# A nanobody against the arginine-rich face of a DUF5615 protein

How can a binder cover a surface where greasy side chains lie beside positive charges? The DUF5615 domain-containing protein from an Actinomycetes bacterium poses this problem: its site combines a partly nonpolar helix, an aromatic side chain on a strand, and a loop of serines and arginines.

Target sequence, possibly one domain of the protein: MIRLLLDEMLSGTIARQLRERGHDVRSIVESAGQAGCSDAEVLELATREERIVVTLNVADFVSLDRDWAAQGRMHNGIILVSSRRFPQNASFIGGLVTALDAAAASGALPGPGTTRFL

Starting nanobody: QVQLQESGGGLVQAGGSLRLSCTASGRTSIIFMIGWFRQAPGKEREFVATVIWSTDITDYADSVKGRFTISRDNAKNTVYLQMNSLKPEDTAVYYCAAERRNGDENDEDSYYWGQGTQVTVSS

Folding the sequences together gives this model.
Amino acid sequence: MIRLLLDEMLSGTIARQLRERGHDVRSIVESAGQAGCSDAEVLELATREERIVVTLNVADFVSLDRDWAAQGRMHNGIILVSSRRFPQNASFIGGLVTALDAAAASGALPGPGTTRFL
Amino acid sequence: QVQLQESGGGLVQAGGSLRLSCTASGRTSIIFMIGWFRQAPGKEREFVATVIWSTDITDYADSVKGRFTISRDNAKNTVYLQMNSLKPEDTAVYYCAAERRNGDENDEDSYYWGQGTQVTVSS
């Protein structure tokens, strides 16, 4: 239903479980296997593939969003995952999968060029 | 390096409204996001709402979505929390908190806290 790219800080298990729920989800750690892929490269890849970025790196992606807007560039959306609302504990993977699936079902997703918290 | 001053707390009846203010001073250029937490007696401090300082991007705890609205006036270095449809369970000390740009959430120097303002919602 939705097309996502999970950045390198998010487990490939999240991507797999979302795919099991019928979503088109890729993760940086699954497809590239590359440590050191920059946040800018992730956003460019996601935009090229028409995917919404899902990221824990809130500050860097807010800066990228602002830079792209200033340059007249448009990404396909950014979902920010707050560690305050999604603590990285034993429930993190399950909680994030549930929240992203619910956002897809309710249409609570960022549109092109839009950034929002999950 | 950043000082936060809350105001606007008080006593209100259930169903009522209250607006909290938090004014930042000092090195405000280092603030990335600023928001509100609350702590009821005997409970852990919990997230309420936040706004990214340079944008209109906001986040809310599920328990307050649709009832509370955070906004900012950067000319006054102030954020507001408009609290509507208040319930007795909203009773708590409300703290303004600022997260420093490029701070680590696990680094205590990344956070600045106000002294808190009491909100009491009577049934």

Numbering is sequential along each chain and follows no antibody scheme. All structures and binding effects here come from calculation, not experiment. Each variant is compared with the template, the best design so far, and every replacement is in the binder.

Initially, binder F32 rests on the target's helix at V58 and A59, while binder I52, I57 and D59 surround target F117. Framework residues F37 and F47 lie against the target's arginine loop, which carries R84 and R85.

## The polar rim and the serine loop

A variant combining S54→N, E99→L and R101→E comes out ahead in the prediction and becomes the template. Binder position 54 gives up a hydrogen bond to target R66, position 99 loses a salt bridge to target R84, and position 101 no longer grazes target S63. None of the new side chains makes a lasting contact. Instead, binder E105 pairs with target R84 and binder N106 hydrogen-bonds to target S83. The gain may come from this rearrangement of CDR3, though no single replacement can be credited.

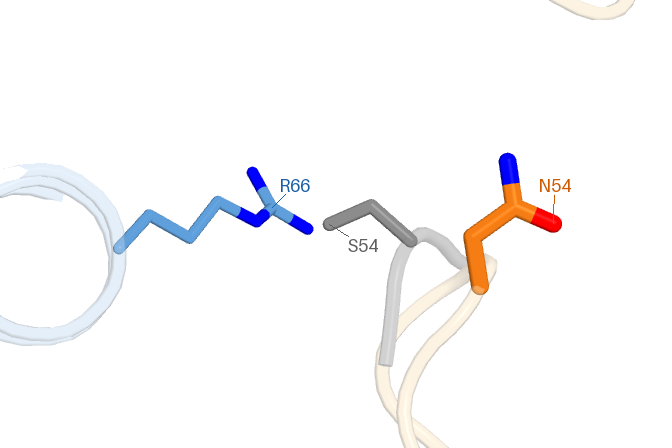
S54→N near target R66, with the old side chain gray, the new one orange and target residues blue. Throughout, dashed lines are the polar contacts of just the one model drawn; some don't hold up in repeat predictions, and the text doesn't count them.

Together, F32→L, E105→W and N106→Y leave predicted binding about level, so the template stays. The binder shifts, and its L32 meets target V62 and S63, whereas F32 covered V58, A59 and V62. Binder W105 trades the salt bridge for packing against target V58, R84 and F117 and a hydrogen bond to S82, while binder Y106 lies against target S83 and bonds to its backbone. New packing plausibly offsets the lost charge pair.

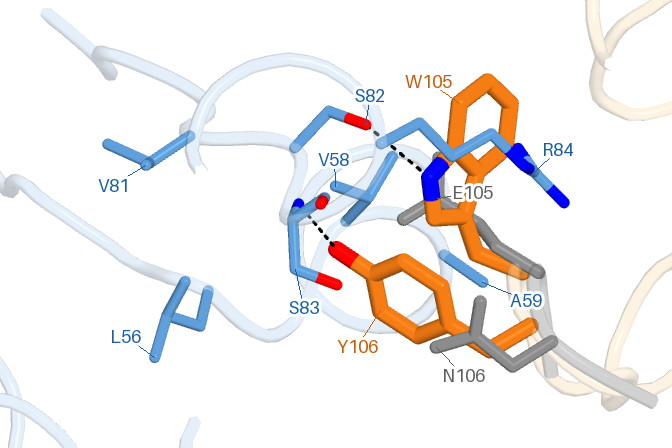
E105→W and N106→Y beside target V58 and S82–R84, with the old binder laid onto the new pose.

## Where the arginines meet F117

D59→F is predicted to impair binding severely. The template's aspartate forms salt bridges with target R84 and R85 while touching F117. With phenylalanine, no reliable binding arrangement emerges, perhaps because a bulky, uncharged ring cannot compensate the arginines.

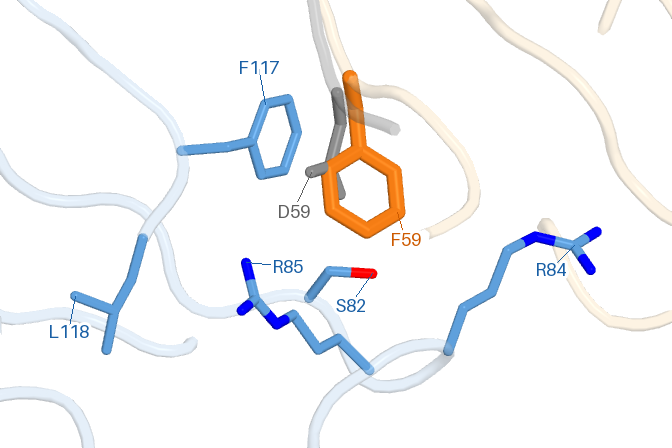
D59→F among target R84, R85 and F117.

The smaller replacement D59→L also underperforms in silico, though less heavily. Leucine still touches target F117 but cannot form the salt bridges, and binder E105 loses its own bridge to target R84. Since nonpolar contact survives, the missing charge is the likely cost.

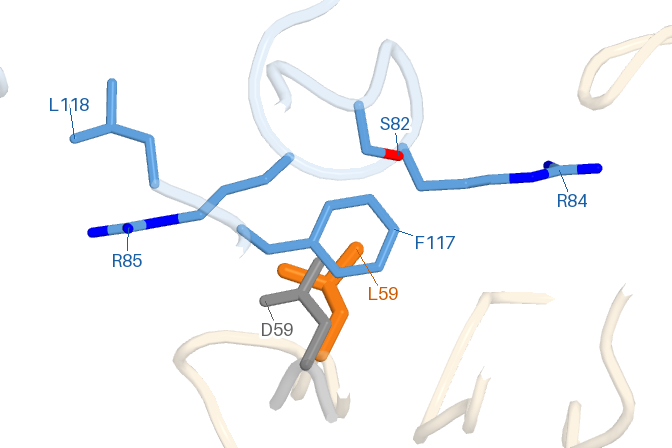
D59→L beside target R84, R85 and F117.

With I57→T, D59→Q and E105→S, the variant falls far behind in the prediction. The replacements remove both acids that pair with target R84 and put a polar group where isoleucine covered target T115 and F117. The model finds no dependable pose, so the causes cannot be separated, but the result fits a need for charge at binder position 59.

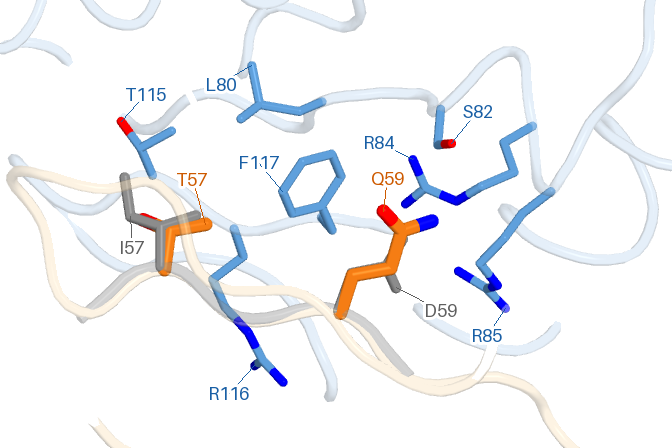
D59→Q and I57→T near target R84, R85, T115 and F117, with the variant laid onto the template's pose.

## The helix and the neighbouring strand

F32→I outperforms the template in silico and is carried forward. Isoleucine keeps the contacts with target A59 and V62 and relinquishes V58. The backbones of binder I31 and I32 now hydrogen-bond to target R66, and binder T50 reaches target F117. The smaller, branched side chain seems to let CDR1 settle more favorably against the helix.

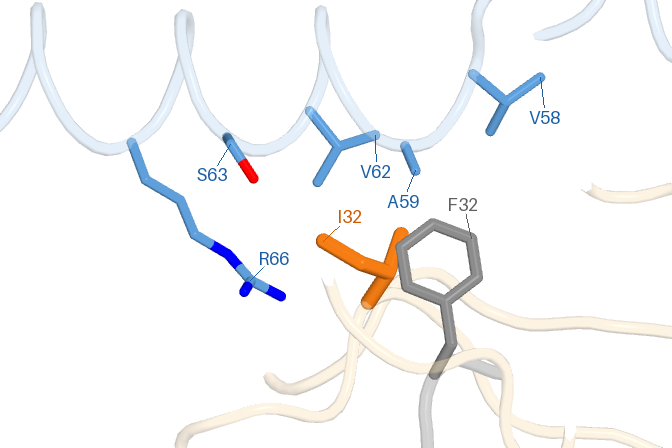
F32→I against target V58, A59, V62 and R66.

Combining I57→W, G103→L and Y111→R puts the variant far behind in the prediction. In the template, binder I57 covers target T115 and F117, binder G103 skims target A59, and binder Y111 hydrogen-bonds to target R84. No convincing complex remains. Crowding by the larger side chains and repulsion between arginines are both possible explanations.

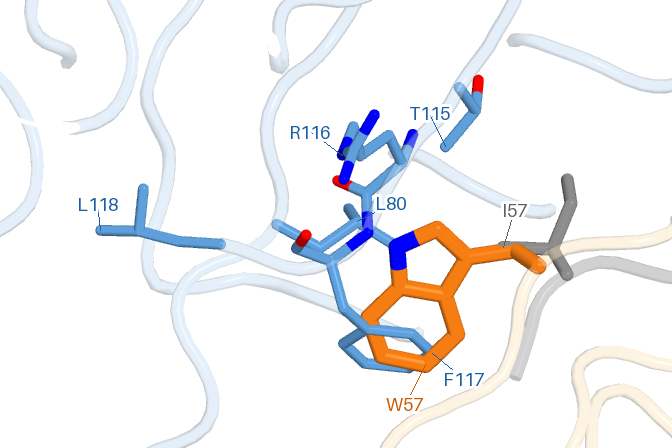
I57→W near target T115 and F117, with the variant laid onto the template's pose.

## Around R84

The set M33→E, I57→V and E105→D is predicted to improve binding, giving a new template. Binder position 33 exchanges packing on target V58 for a salt bridge with R84. Binder V57 keeps target F117 but leaves T115. The shorter D105 retains the salt bridge to target R84 and the hydrogen bonds to S83, while losing contact with S82. Extra negative charge beside R84 is an attractive explanation, although the replacements are not tested separately.

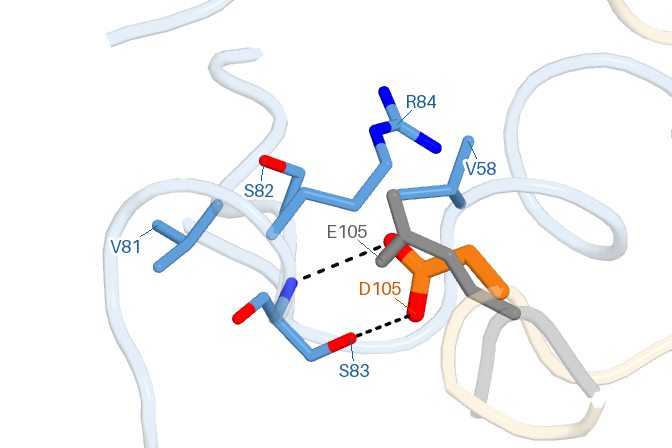
E105→D beside target S82, S83 and R84.

A variant bearing I32→F, D56→G and D105→E underperforms by a wide margin in silico. Binder position 56 has no stable contact either way, and E105 preserves the bonds to target S83 and R84. Binder F32 regains target V58, but the CDR1 backbone bonds to target R66 vanish, as does binder T50's contact with target F117. This reverses gains seen with isoleucine and casts suspicion on position 32.

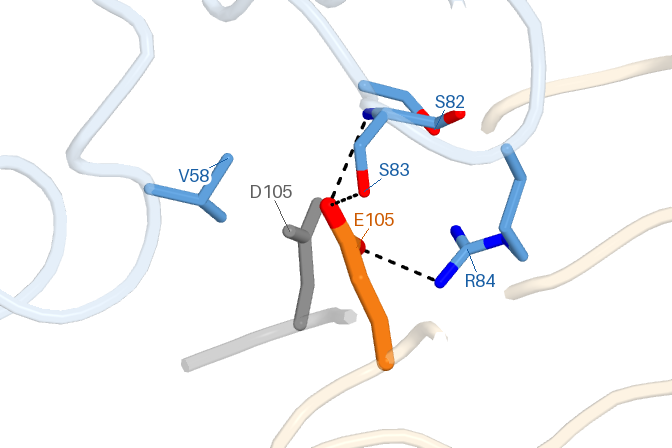
D105→E next to target S83 and R84.

## CDR1 on the helix, CDR3 on the loop

On its own, I32→H is predicted to weaken binding sharply. Histidine touches only target A59, abandoning V62. The backbone bonds to target R66 and binder T50's packing on target F117 disappear, and a new salt bridge from binder D59 to target R84 does not make up the difference. A flat, polar ring appears poorly suited to this patch.

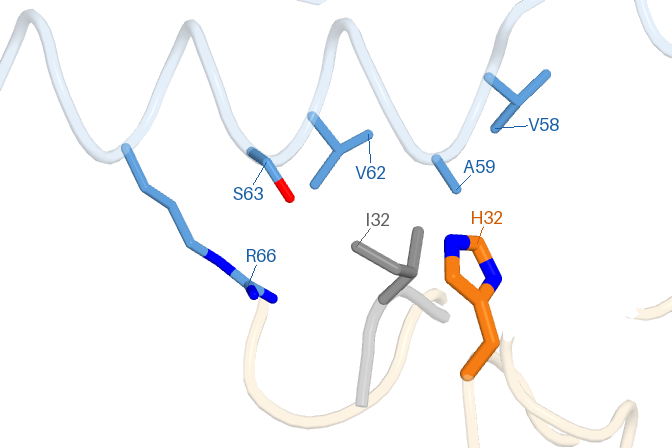
I32→H facing target A59, V62 and R66.

When I32→F and D105→E accompany S110→D, the design comes out far behind in the prediction. Binder F32 sits on target V58 and A59, without the CDR1 bonds to R66. Binder E105 touches target R84 but forms no salt bridge, and the added acid at binder position 110 finds no steady partner. Both helix and loop seem less well held.

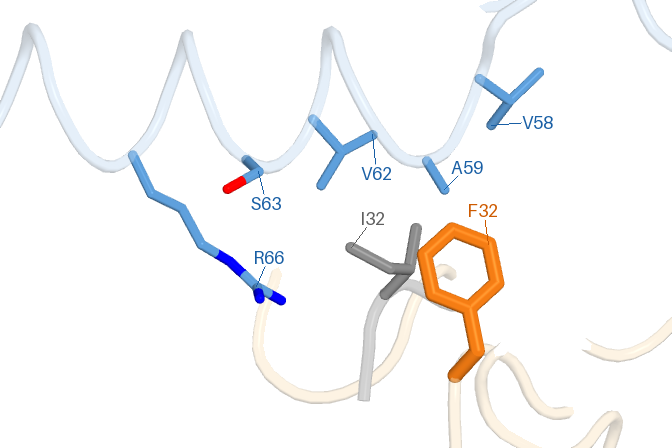
I32→F beside target V58, A59, V62 and R66.

I32→F, I52→Q and N106→R together bring a large loss of predicted binding. The template's I52 spans target V62 and F117, and its N106 lies against target S83. The variant has no trustworthy pose to inspect. Besides restoring the ring at position 32, it makes a nonpolar contact polar and adds positive charge near the arginine loop, any of which could hurt.

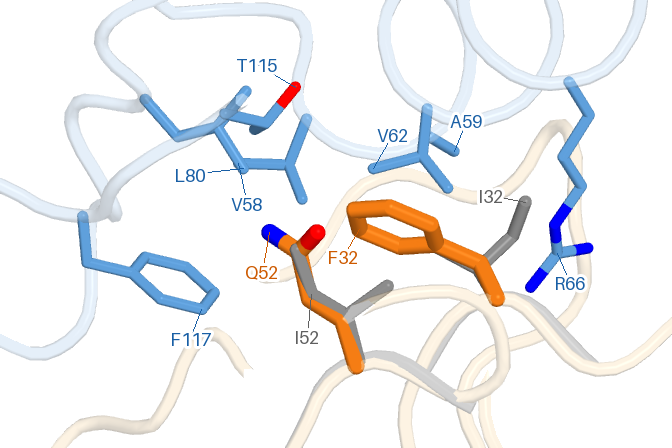
I32→F and I52→Q near target V62 and F117, with the variant laid onto the template's pose.

The combination of I32→F, T58→A and D105→E underperforms heavily in silico. Binder position 58 only brushes target F117 before and after. Once more the CDR1 bonds to target R66 are lost, and binder E105 lies against target R84 without a salt bridge. Every return to phenylalanine fares badly, but each comes with other replacements, so its share of the loss is uncertain.

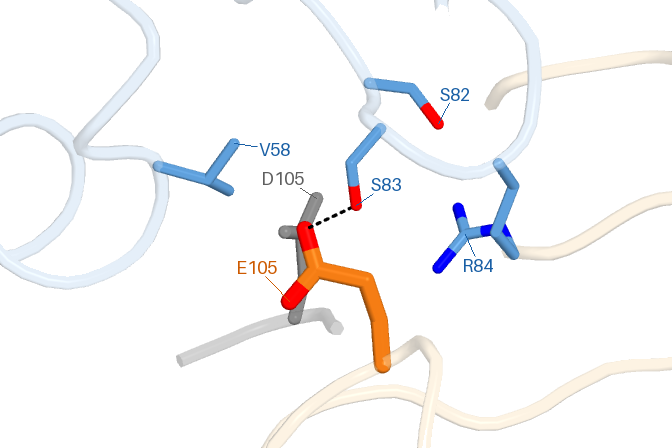
D105→E alongside target S83 and R84.

## The edges of the site

E33→R, T58→I and N106→W are jointly predicted to impair binding. Binder R33 touches target F117 and hydrogen-bonds to S82, but the glutamate's bridge to R84 is gone, as are the bonds from binder D105 and Y111 to that arginine's side chain. Binder W106 reaches target M9 and L56, while I58 stays peripheral. The added nonpolar contact apparently cannot repay the polar losses.

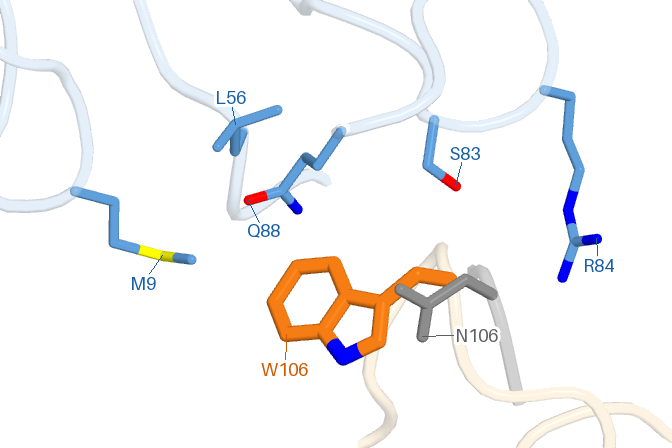
N106→W near target M9, L56 and S83.

With S29→K, T50→F and T58→I, the prediction is essentially unchanged and the template is kept. Binder positions 29 and 58 remain marginal, while position 50 switches from target F117 to R84. Binder D105 loses its salt bridge and Y111 its hydrogen bond to that arginine. New packing, including binder I52 on target L80 and binder V57 on target R116, may compensate.

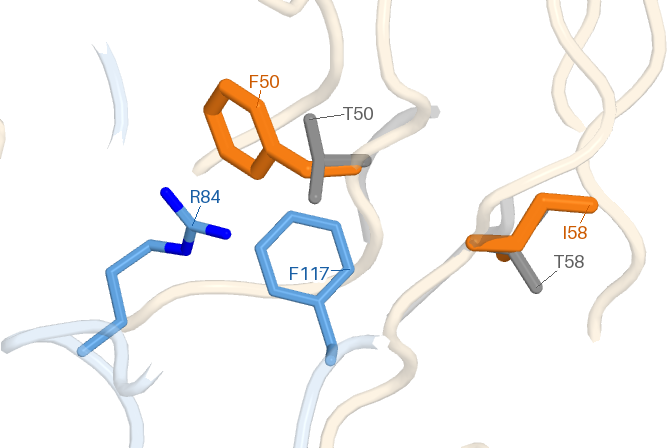
T50→F and T58→I near target R84 and F117.

E101→T performs on a par with the template in silico and is not adopted. Either side chain only skims target S63, so the charge here seems to matter little.

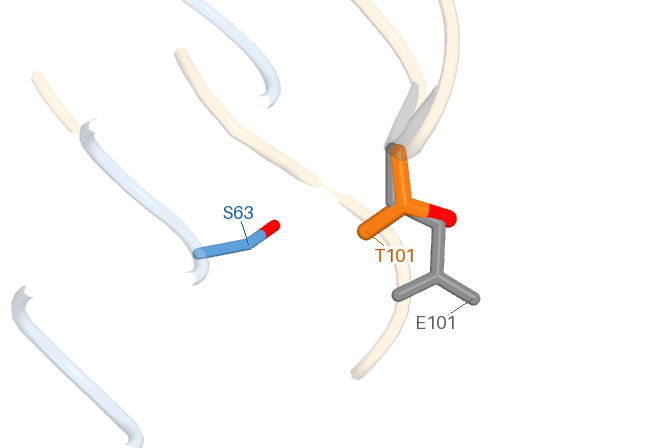
E101→T near target S63.

S29→N makes no appreciable difference to predicted binding, and the template stands. Like serine, asparagine scarcely reaches target R66, as expected at the fringe of an interface.

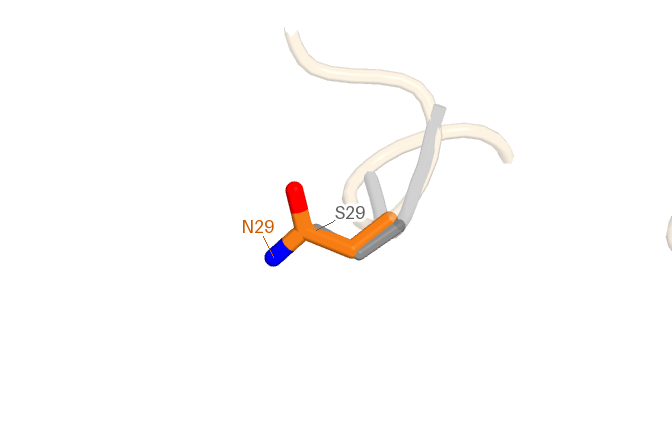
S29→N, with no target residue close enough to be drawn.

## The interface as a whole

The best design is the template established by M33→E, I57→V and E105→D, which also carries F32→I, S54→N, E99→L and R101→E. It comes out far ahead of the starting nanobody in the prediction, with a confidently modelled interface.

Final sequence: QVQLQESGGGLVQAGGSLRLSCTASGRTSIIIEIGWFRQAPGKEREFVATVIWNTDVTDYADSVKGRFTISRDNAKNTVYLQMNSLKPEDTAVYYCAALRENGDDNDEDSYYWGQGTQVTVSS

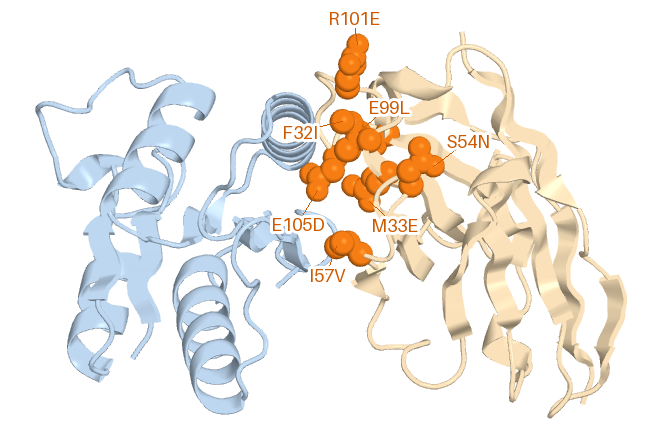
The final complex, with the target pale blue, the binder pale orange and side chains that differ from the start as orange spheres.

On the target's helix, the predictions favor a compact, branched side chain at binder position 32, with isoleucine covering target A59 and V62 and the CDR1 backbone bonding to R66. Around target F117, they favor modest, largely nonpolar side chains, as in binder T50, I52 and V57.

At the target's loop, they favor acids. Binder D59 pairs with target R85 and has the most direct support, while binder E33 and D105, which arrive together, pair with target R84. Binder F37 and F47 pack against the arginines, and hydrogen bonds run from the backbone of binder Y60 to target R85, from binder Y111 to target R84, and from binder D105 and N106 to target S83. Binder positions 29 and 101 tolerate the changes tried.

The predictions chiefly discourage removing the charge at binder position 59 and placing phenylalanine or histidine at 32. More tentatively, since the evidence comes from combined replacements, they discourage new arginines near the target's loop, a polar side chain at binder position 52, and polar or very bulky ones at 57.